Substitutions in a minibinder against an N-acetyltransferase domain-containing protein

The target was an N-acetyltransferase domain-containing protein from the Patescibacteria group: MTIKFEFRDVTDSEYKREQSAFDEHGLEFGNPPEKQERIGFVATDDGRFIGCSSGLAQKNNNQYGKYFYLSDLLVEKEYRKHGHGKKLLELLENKIKLRGIEYIWTWTAEHEASAFYLKQGYGIFTTFDNYYPSGHARVGFIKNL

The starting binder was: MSIFEKIGKELKEEYEKLKKDEEYKEYRKYDKSSKSPFSREFERKISKEFQNFFFFLLKKLEK

Folding the sequences together gives this model.
Amino acid sequence: MTIKFEFRDVTDSEYKREQSAFDEHGLEFGNPPEKQERIGFVATDDGRFIGCSSGLAQKNNNQYGKYFYLSDLLVEKEYRKHGHGKKLLELLENKIKLRGIEYIWTWTAEHEASAFYLKQGYGIFTTFDNYYPSGHARVGFIKNL
Amino acid sequence: MSIFEKIGKELKEEYEKLKKDEEYKEYRKYDKSSKSPFSREFERKISKEFQNFFFFLLKKLEK
């Protein structure tokens, strides 16, 4: 088993997850991205995709803004519980920190991710109780890098 | 109150408005075992709107 972590975007054909929606409907709140850059890592096992981490940075005049939105963090079911998600997240966090980014945040389902993000040093900044049809909350997590 | 606490509070207030939205109420009726195109598109739309609101609040509060 040879796991490789590559600095690249996940292709549309590899995974379709809910992407950052800012580029399709962000004008409603008057917040169109002027300069956004996607930064991410892909994990493979002998060339087979097993997971990724990625998100969006704000960049203006060759300087990154303070906040990074984590849009995707996933690991294929058969590779879960092996630390790959933690590694993908750590790689992304370290990369964006070196670029001067100070905070990383995400917004996700409590039943899928809360324990994971808390263990990675994230704090909760908001909770939408009973958000999903299942009755689970949607939770906002943020971390100072 | 930290900037994150202020943002979190504002986002919760928008969520209280969303609870009254007819499209959101319809989304809530779907069985979680059935992933309809409507449910997927609604989740994507709302995630985008709250994400954009988060950035709007950041710009407003950091000035």
């Amino acid at each position: 088993m040879t796991i490789k972590f590559e600095f690249r975007d996940v292709t549309d054909s590899e995974y379709k997850r809910e992407q950052s929606a800012f580029d399709e409907h962000g004008l409603e709140f008057g917040n169109p991205p002027e300069k956004q850059e996607r930064i991410g890592f892909v994990a493979t096992d002998d060339g087979r995709f097993i997971g990724c981490s990625s998100g969006l940075a704000q960049k203006n005049n060759n300087q990154y803004g303070k906040y990074f939105y984590l849009s995707d963090l996933l690991v294929e079911k058969e590779y879960r519980k092996h630390g790959h998600g933690k590694k993908l997240l750590e790689l992304l966090e370290n990369k964006i920190k070196l670029r001067g980014i100070e905070y990383i945040w995400t917004w996700t389902a409590e039943h899928e991710a809360s324990a994971f993000y808390l263990k990675q040093g994230y704090g909760i900044f908001t909770t939408f109780d009973n958000y999903y049809p299942s009755g689970h909350a949607r939770v906002g997590f943020i971390k100072n890098l | 109150m930290s900037i994150f606490e202020k943002i979190g509070k504002e986002l919760k207030e928008e969520y209280e408005k969303l609870k009254k939205d007819e499209e959101y109420k319809e989304y809530r009726k779907y069985d979680k075992s059935s992933k309809s195109p409507f449910s997927r598109e609604f989740e994507r739309k709302i995630s985008k709107e709250f994400q954009n609101f988060f950035f709007f609040l950041l710009k407003k509060l950091e000035k």

Binding was never measured; all structures and outcomes here are computed predictions.

1. Variant F4A/R44I was predicted to bind more loosely than the starting design. Binder Phe4 had rested against target Tyr67, Tyr103 and Ile142, whereas alanine only grazed that patch. Ile44 lost arginine's contact with target Glu18. Either loss could have mattered, and neither substitution was kept.

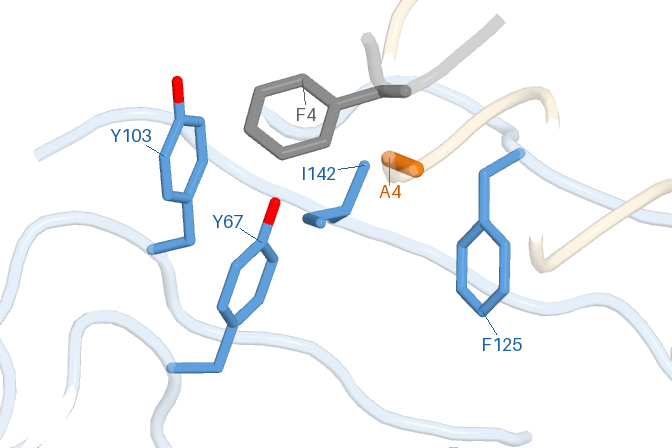
F4A beside target Tyr67, Tyr103, Phe125 and Ile142, with the old side chain gray, the new one orange and target residues blue. Dashes in these pictures mark polar contacts in a single prediction; the text follows the consensus of the predictions, so the two can differ.

2. The substitutions I7V/Y15V brought a decline in predicted binding, and the binder could not be placed reliably. Binder Ile7 had only brushed target Phe125, but Tyr15 had lain against target Phe128 and Tyr131 and hydrogen-bonded to the backbone of Asp129 and Asn130. Valine lacks both ring and hydroxyl, making Y15V the likelier cause.

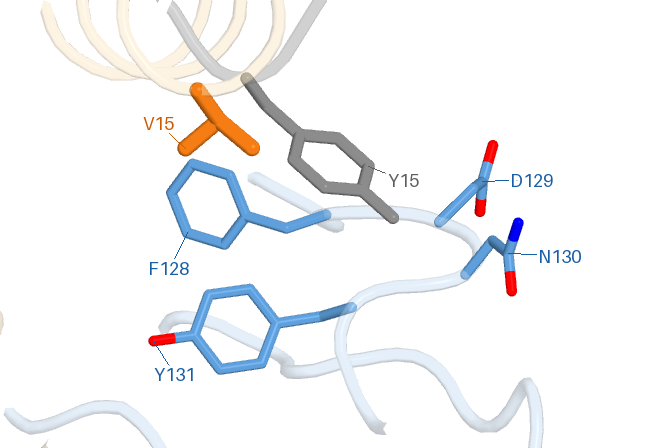
Y15V with target Phe128, Asp129, Asn130 and Tyr131.

3. Carrying K45Y, the binder formed a weaker modelled interaction than the starting design. Neither side chain touched the target consistently, yet the binder shifted: its Tyr24 lost a hydrogen bond to the target Tyr131 backbone, and its Tyr27 left target Pro133. The contacts did not explain the shift.

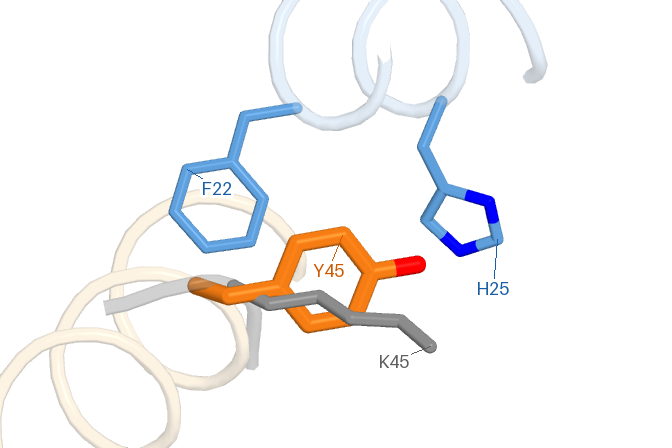
K45Y near target Phe22 and His25, with the old binder laid onto the new pose.

4. With S47L installed, the design was predicted to be a far inferior binder. Binder Ser47 had hydrogen-bonded to target Arg138, which a leucine side chain cannot do. No dependable bound structure emerged, but a hydrocarbon beside that charged group was plausibly a poor match.

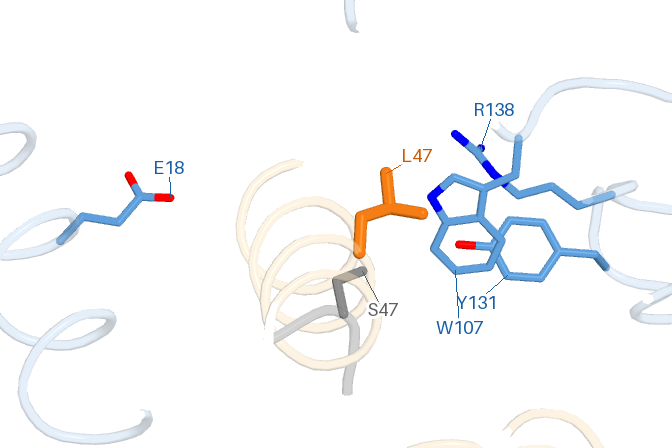
S47L with target Glu18, Trp107, Tyr131 and Arg138.

5. Variant S47D/L58I was predicted to bind more tightly than the starting design. Binder Asp47 replaced the hydrogen bond to target Arg138 with a salt bridge, Ile58 preserved leucine's contact with target Tyr67, and binder Phe54 also reached that ring. The charge pair probably helped most, although it was not tested alone. This became the best design so far.

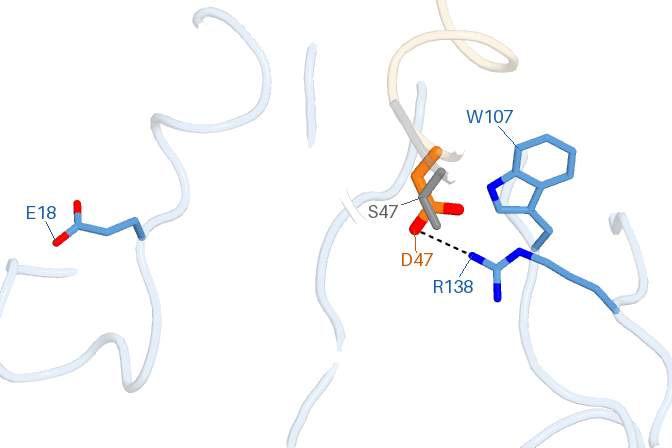
S47D with target Glu18, Trp107 and Arg138.

6. The substitutions R28I/K32L led to a steep decline in computed binding. Binder Arg28 had hydrogen-bonded to the backbone of target Asn130, Tyr131 and Tyr132; isoleucine merely leaned on Tyr131. Leu32 gave up lysine's hydrogen bond to target His111. Nonpolar side chains apparently could not make up for the lost bonds.

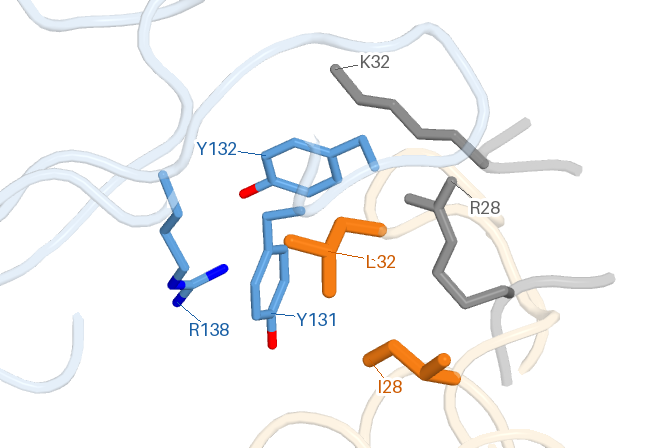
R28I/K32L with target Tyr131, Tyr132 and Arg138, the old binder overlaid on the new pose.

7. Carrying F4L/D47W/N52H, the binder had a much weaker predicted interaction than the best design so far. Its Leu4 retained target Ile142 but lost Tyr67 and Tyr103. Its Trp47 lay against target Trp107 and Arg138 at the expense of the salt bridge. Binder position 52 made little contact before or after, so the other two substitutions were the stronger suspects.

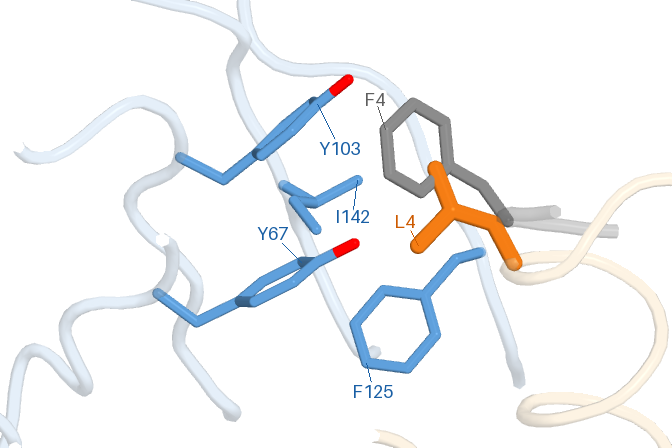
F4L with target Tyr67, Tyr103, Phe125 and Ile142.

8. With K45Y installed, this time alongside the retained Asp47 and Ile58, the binder was predicted to be far inferior. Its Tyr45 again found no lasting partner, and the binder moved. Binder Tyr24, Tyr27 and Arg28 lost contacts with target Tyr131, Pro133 and Asn130, respectively, suggesting that the hold on this loop mattered.

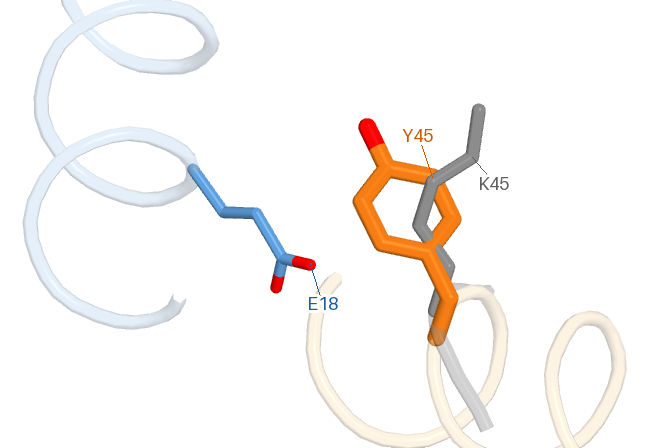
K45Y near target Glu18, with the old binder laid onto the new pose.

9. Variant F4Y/K32P/E62D was modelled as binding more tightly than the best design so far. Binder Tyr4 kept an aromatic ring against target Tyr103 and Ile142, exchanging Tyr67 for Phe125. Binder Pro32 traded the bond to target His111 for contact with Pro133 and Ser134, and may have stiffened its own loop. Asp62 of the binder had no regular partner. All three were carried forward, their separate contributions unknown.

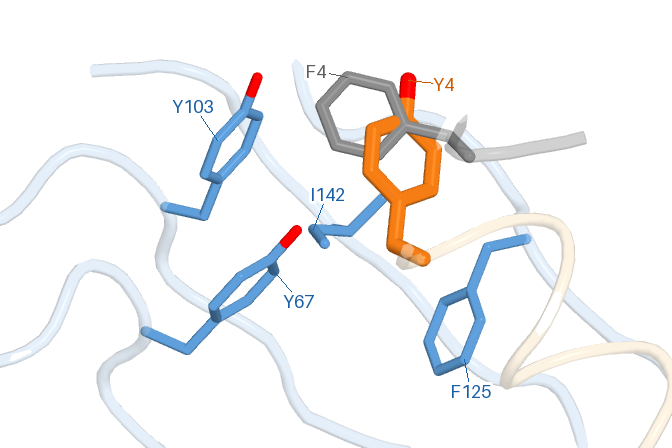
F4Y with target Tyr67, Tyr103, Phe125 and Ile142.

10. The substitution F50I improved predicted binding. Binder Ile50 kept phenylalanine's contacts with target Trp107 and Phe128 and added Trp105. Nearby, binder Asp47 gained a hydrogen bond to target Trp107, and binder Ile46 met target Tyr131. The smaller, branched side chain perhaps let the third helix settle more snugly. This became the best design so far.

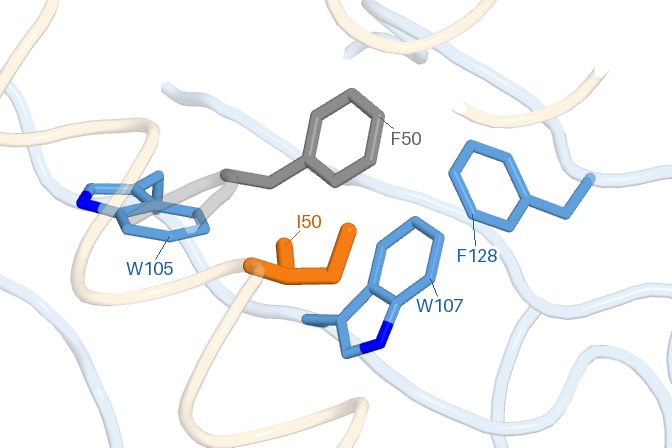
F50I with target Trp105, Trp107 and Phe128.

11. Carrying Y4M/L11F/I50R, the binder formed a much weaker modelled interaction. Its Phe11 gained aromatic contacts, but Met4 lost target Tyr103, and Arg50 lost target Trp105 and Phe128 while bringing positive charge close to Arg138. Repulsion and lost packing plausibly outweighed anything the new ring offered.

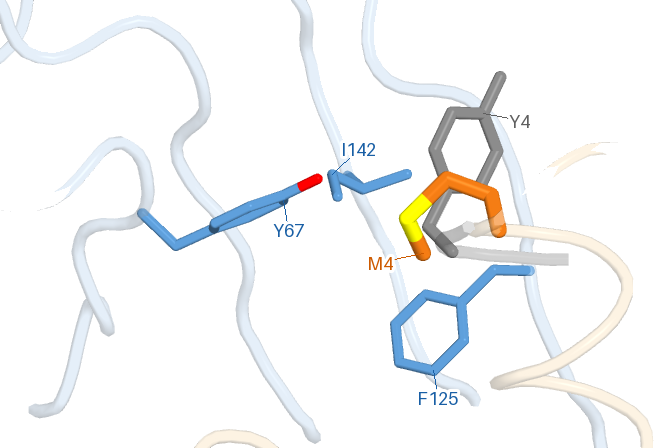
Y4M with target Tyr67, Phe125 and Ile142, the old binder overlaid on the new pose.

12. With E22P/F55Y/D62E installed, the design was expected to be a far poorer binder. Binder Tyr55 hydrogen-bonded to target Trp105 but lost Tyr69. Binder Asp62 had by now formed a salt bridge with target Lys66, which glutamate exchanged for a hydrogen bond to Tyr67. Binder position 22 had no steady partner either way, though proline could have disturbed the second helix. The effects could not be separated.

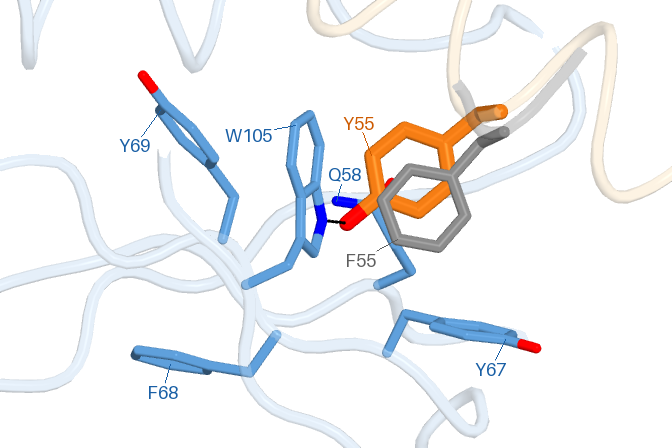
F55Y with target Gln58, Tyr67, Tyr69 and Trp105, the old binder overlaid on the new pose.

13. Variant F54Y/K59W/K60N was predicted to bind far more loosely, and its placement was uncertain. Binder Phe54 had nestled among target Tyr67, Trp105 and Phe125, where an added hydroxyl might have been costly to bury. The two lysines had made little or no contact, although a bulky tryptophan could also have interfered.

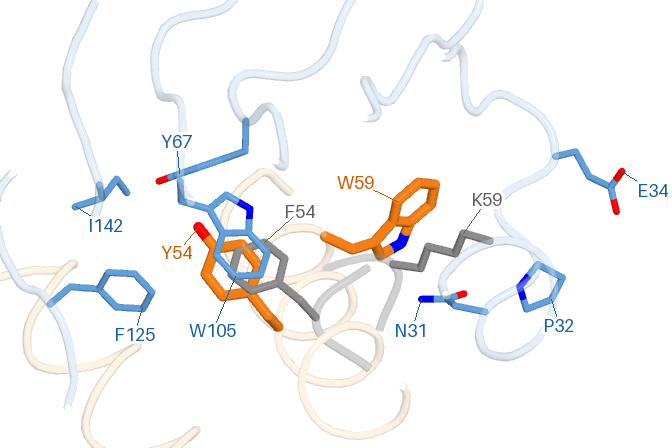
F54Y/K59W with target Glu34, Tyr67, Trp105 and Phe125.

14. The substitutions L11D/Y15N/E43Q caused a large drop in predicted binding, leaving no trustworthy bound arrangement. Binder Leu11 had sat near target Phe125 and Phe128, probably poor company for a charge, and asparagine was unlikely to match the reach of binder Tyr15 to the target Asp129 backbone. Binder Glu43 had made only glancing contact.

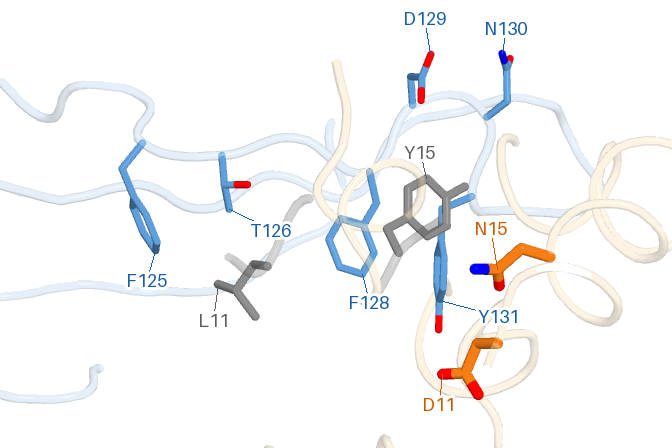
L11D/Y15N with target Phe125, Phe128, Asp129 and Tyr131, the variant laid onto the earlier design's pose.

15. Carrying R28L/Q51H, the binder had a weaker computed interaction than the best design so far. Its Leu28 touched target Pro133 but surrendered arginine's hydrogen bonds to the loop backbone. Its His51 kept target Tyr69 and added Trp105, while binder Phe55 lost Tyr69. As in variant 6, removing Arg28 was a likely cost.

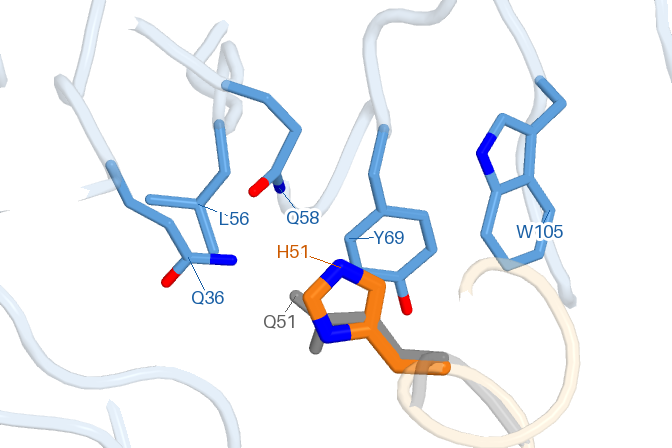
Q51H with target Gln58, Tyr69 and Trp105, the old binder overlaid on the new pose.

16. With Y24F installed, the binder was predicted to be far inferior. The ring still lay against target Tyr131, but the hydrogen bond to that residue's backbone vanished, and binder Tyr27 lost target Pro133. Since only a hydroxyl had been removed, its bond probably helped hold the second helix against the target loop.

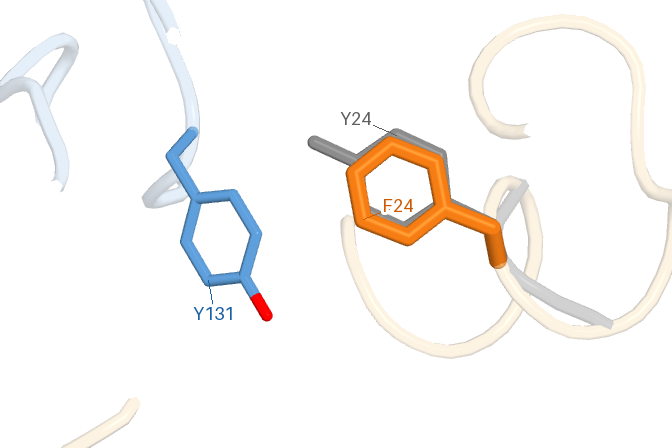
Y24F with target Tyr131, the old binder overlaid on the new pose.

The best design overall was variant 10, which carried F4Y/K32P/S47D/F50I/L58I/E62D. It had a confidently modelled interface and was predicted to bind far better than the starting design.

Its sequence was: MSIYEKIGKELKEEYEKLKKDEEYKEYRKYDPSSKSPFSREFERKIDKEIQNFFFFLIKKLDK

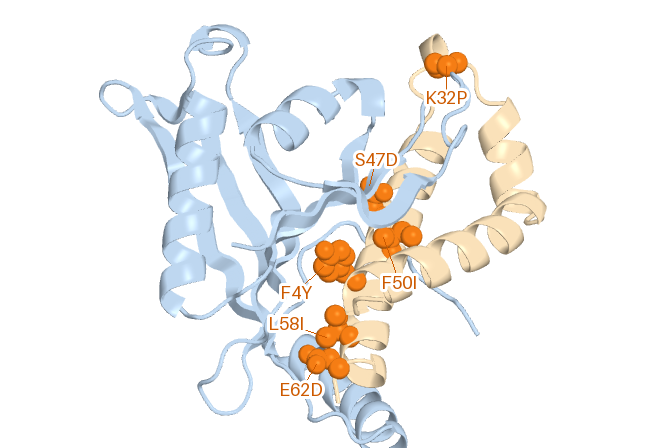
The final complex, with the target pale blue, the binder pale orange and side chains that differ from the start as orange spheres.

The predictions favored a binder that offered hydrogen bonds to the backbone of the target loop from Asp129 to Tyr132, through binder Tyr15, Tyr24 and Arg28, with binder Tyr27 and Pro32 against target Pro133. They also favored a small acidic residue at binder position 47, facing target Arg138. The target's aromatic surface was best matched by binder rings at positions 4, 54 and 55 (tyrosine at 4, phenylalanine at the others) and by isoleucine at 50 and 58.

Designs fared worse in the predictions when the binder lost its donors to that loop, shed the ring at 4, or took a bulky nonpolar residue at 47, a positive charge at 50 or tyrosine at 45. The evidence was most direct for Y24F, K45Y, S47L and F50I, each tested alone; the other preferences were inferred from grouped substitutions and modelled contacts.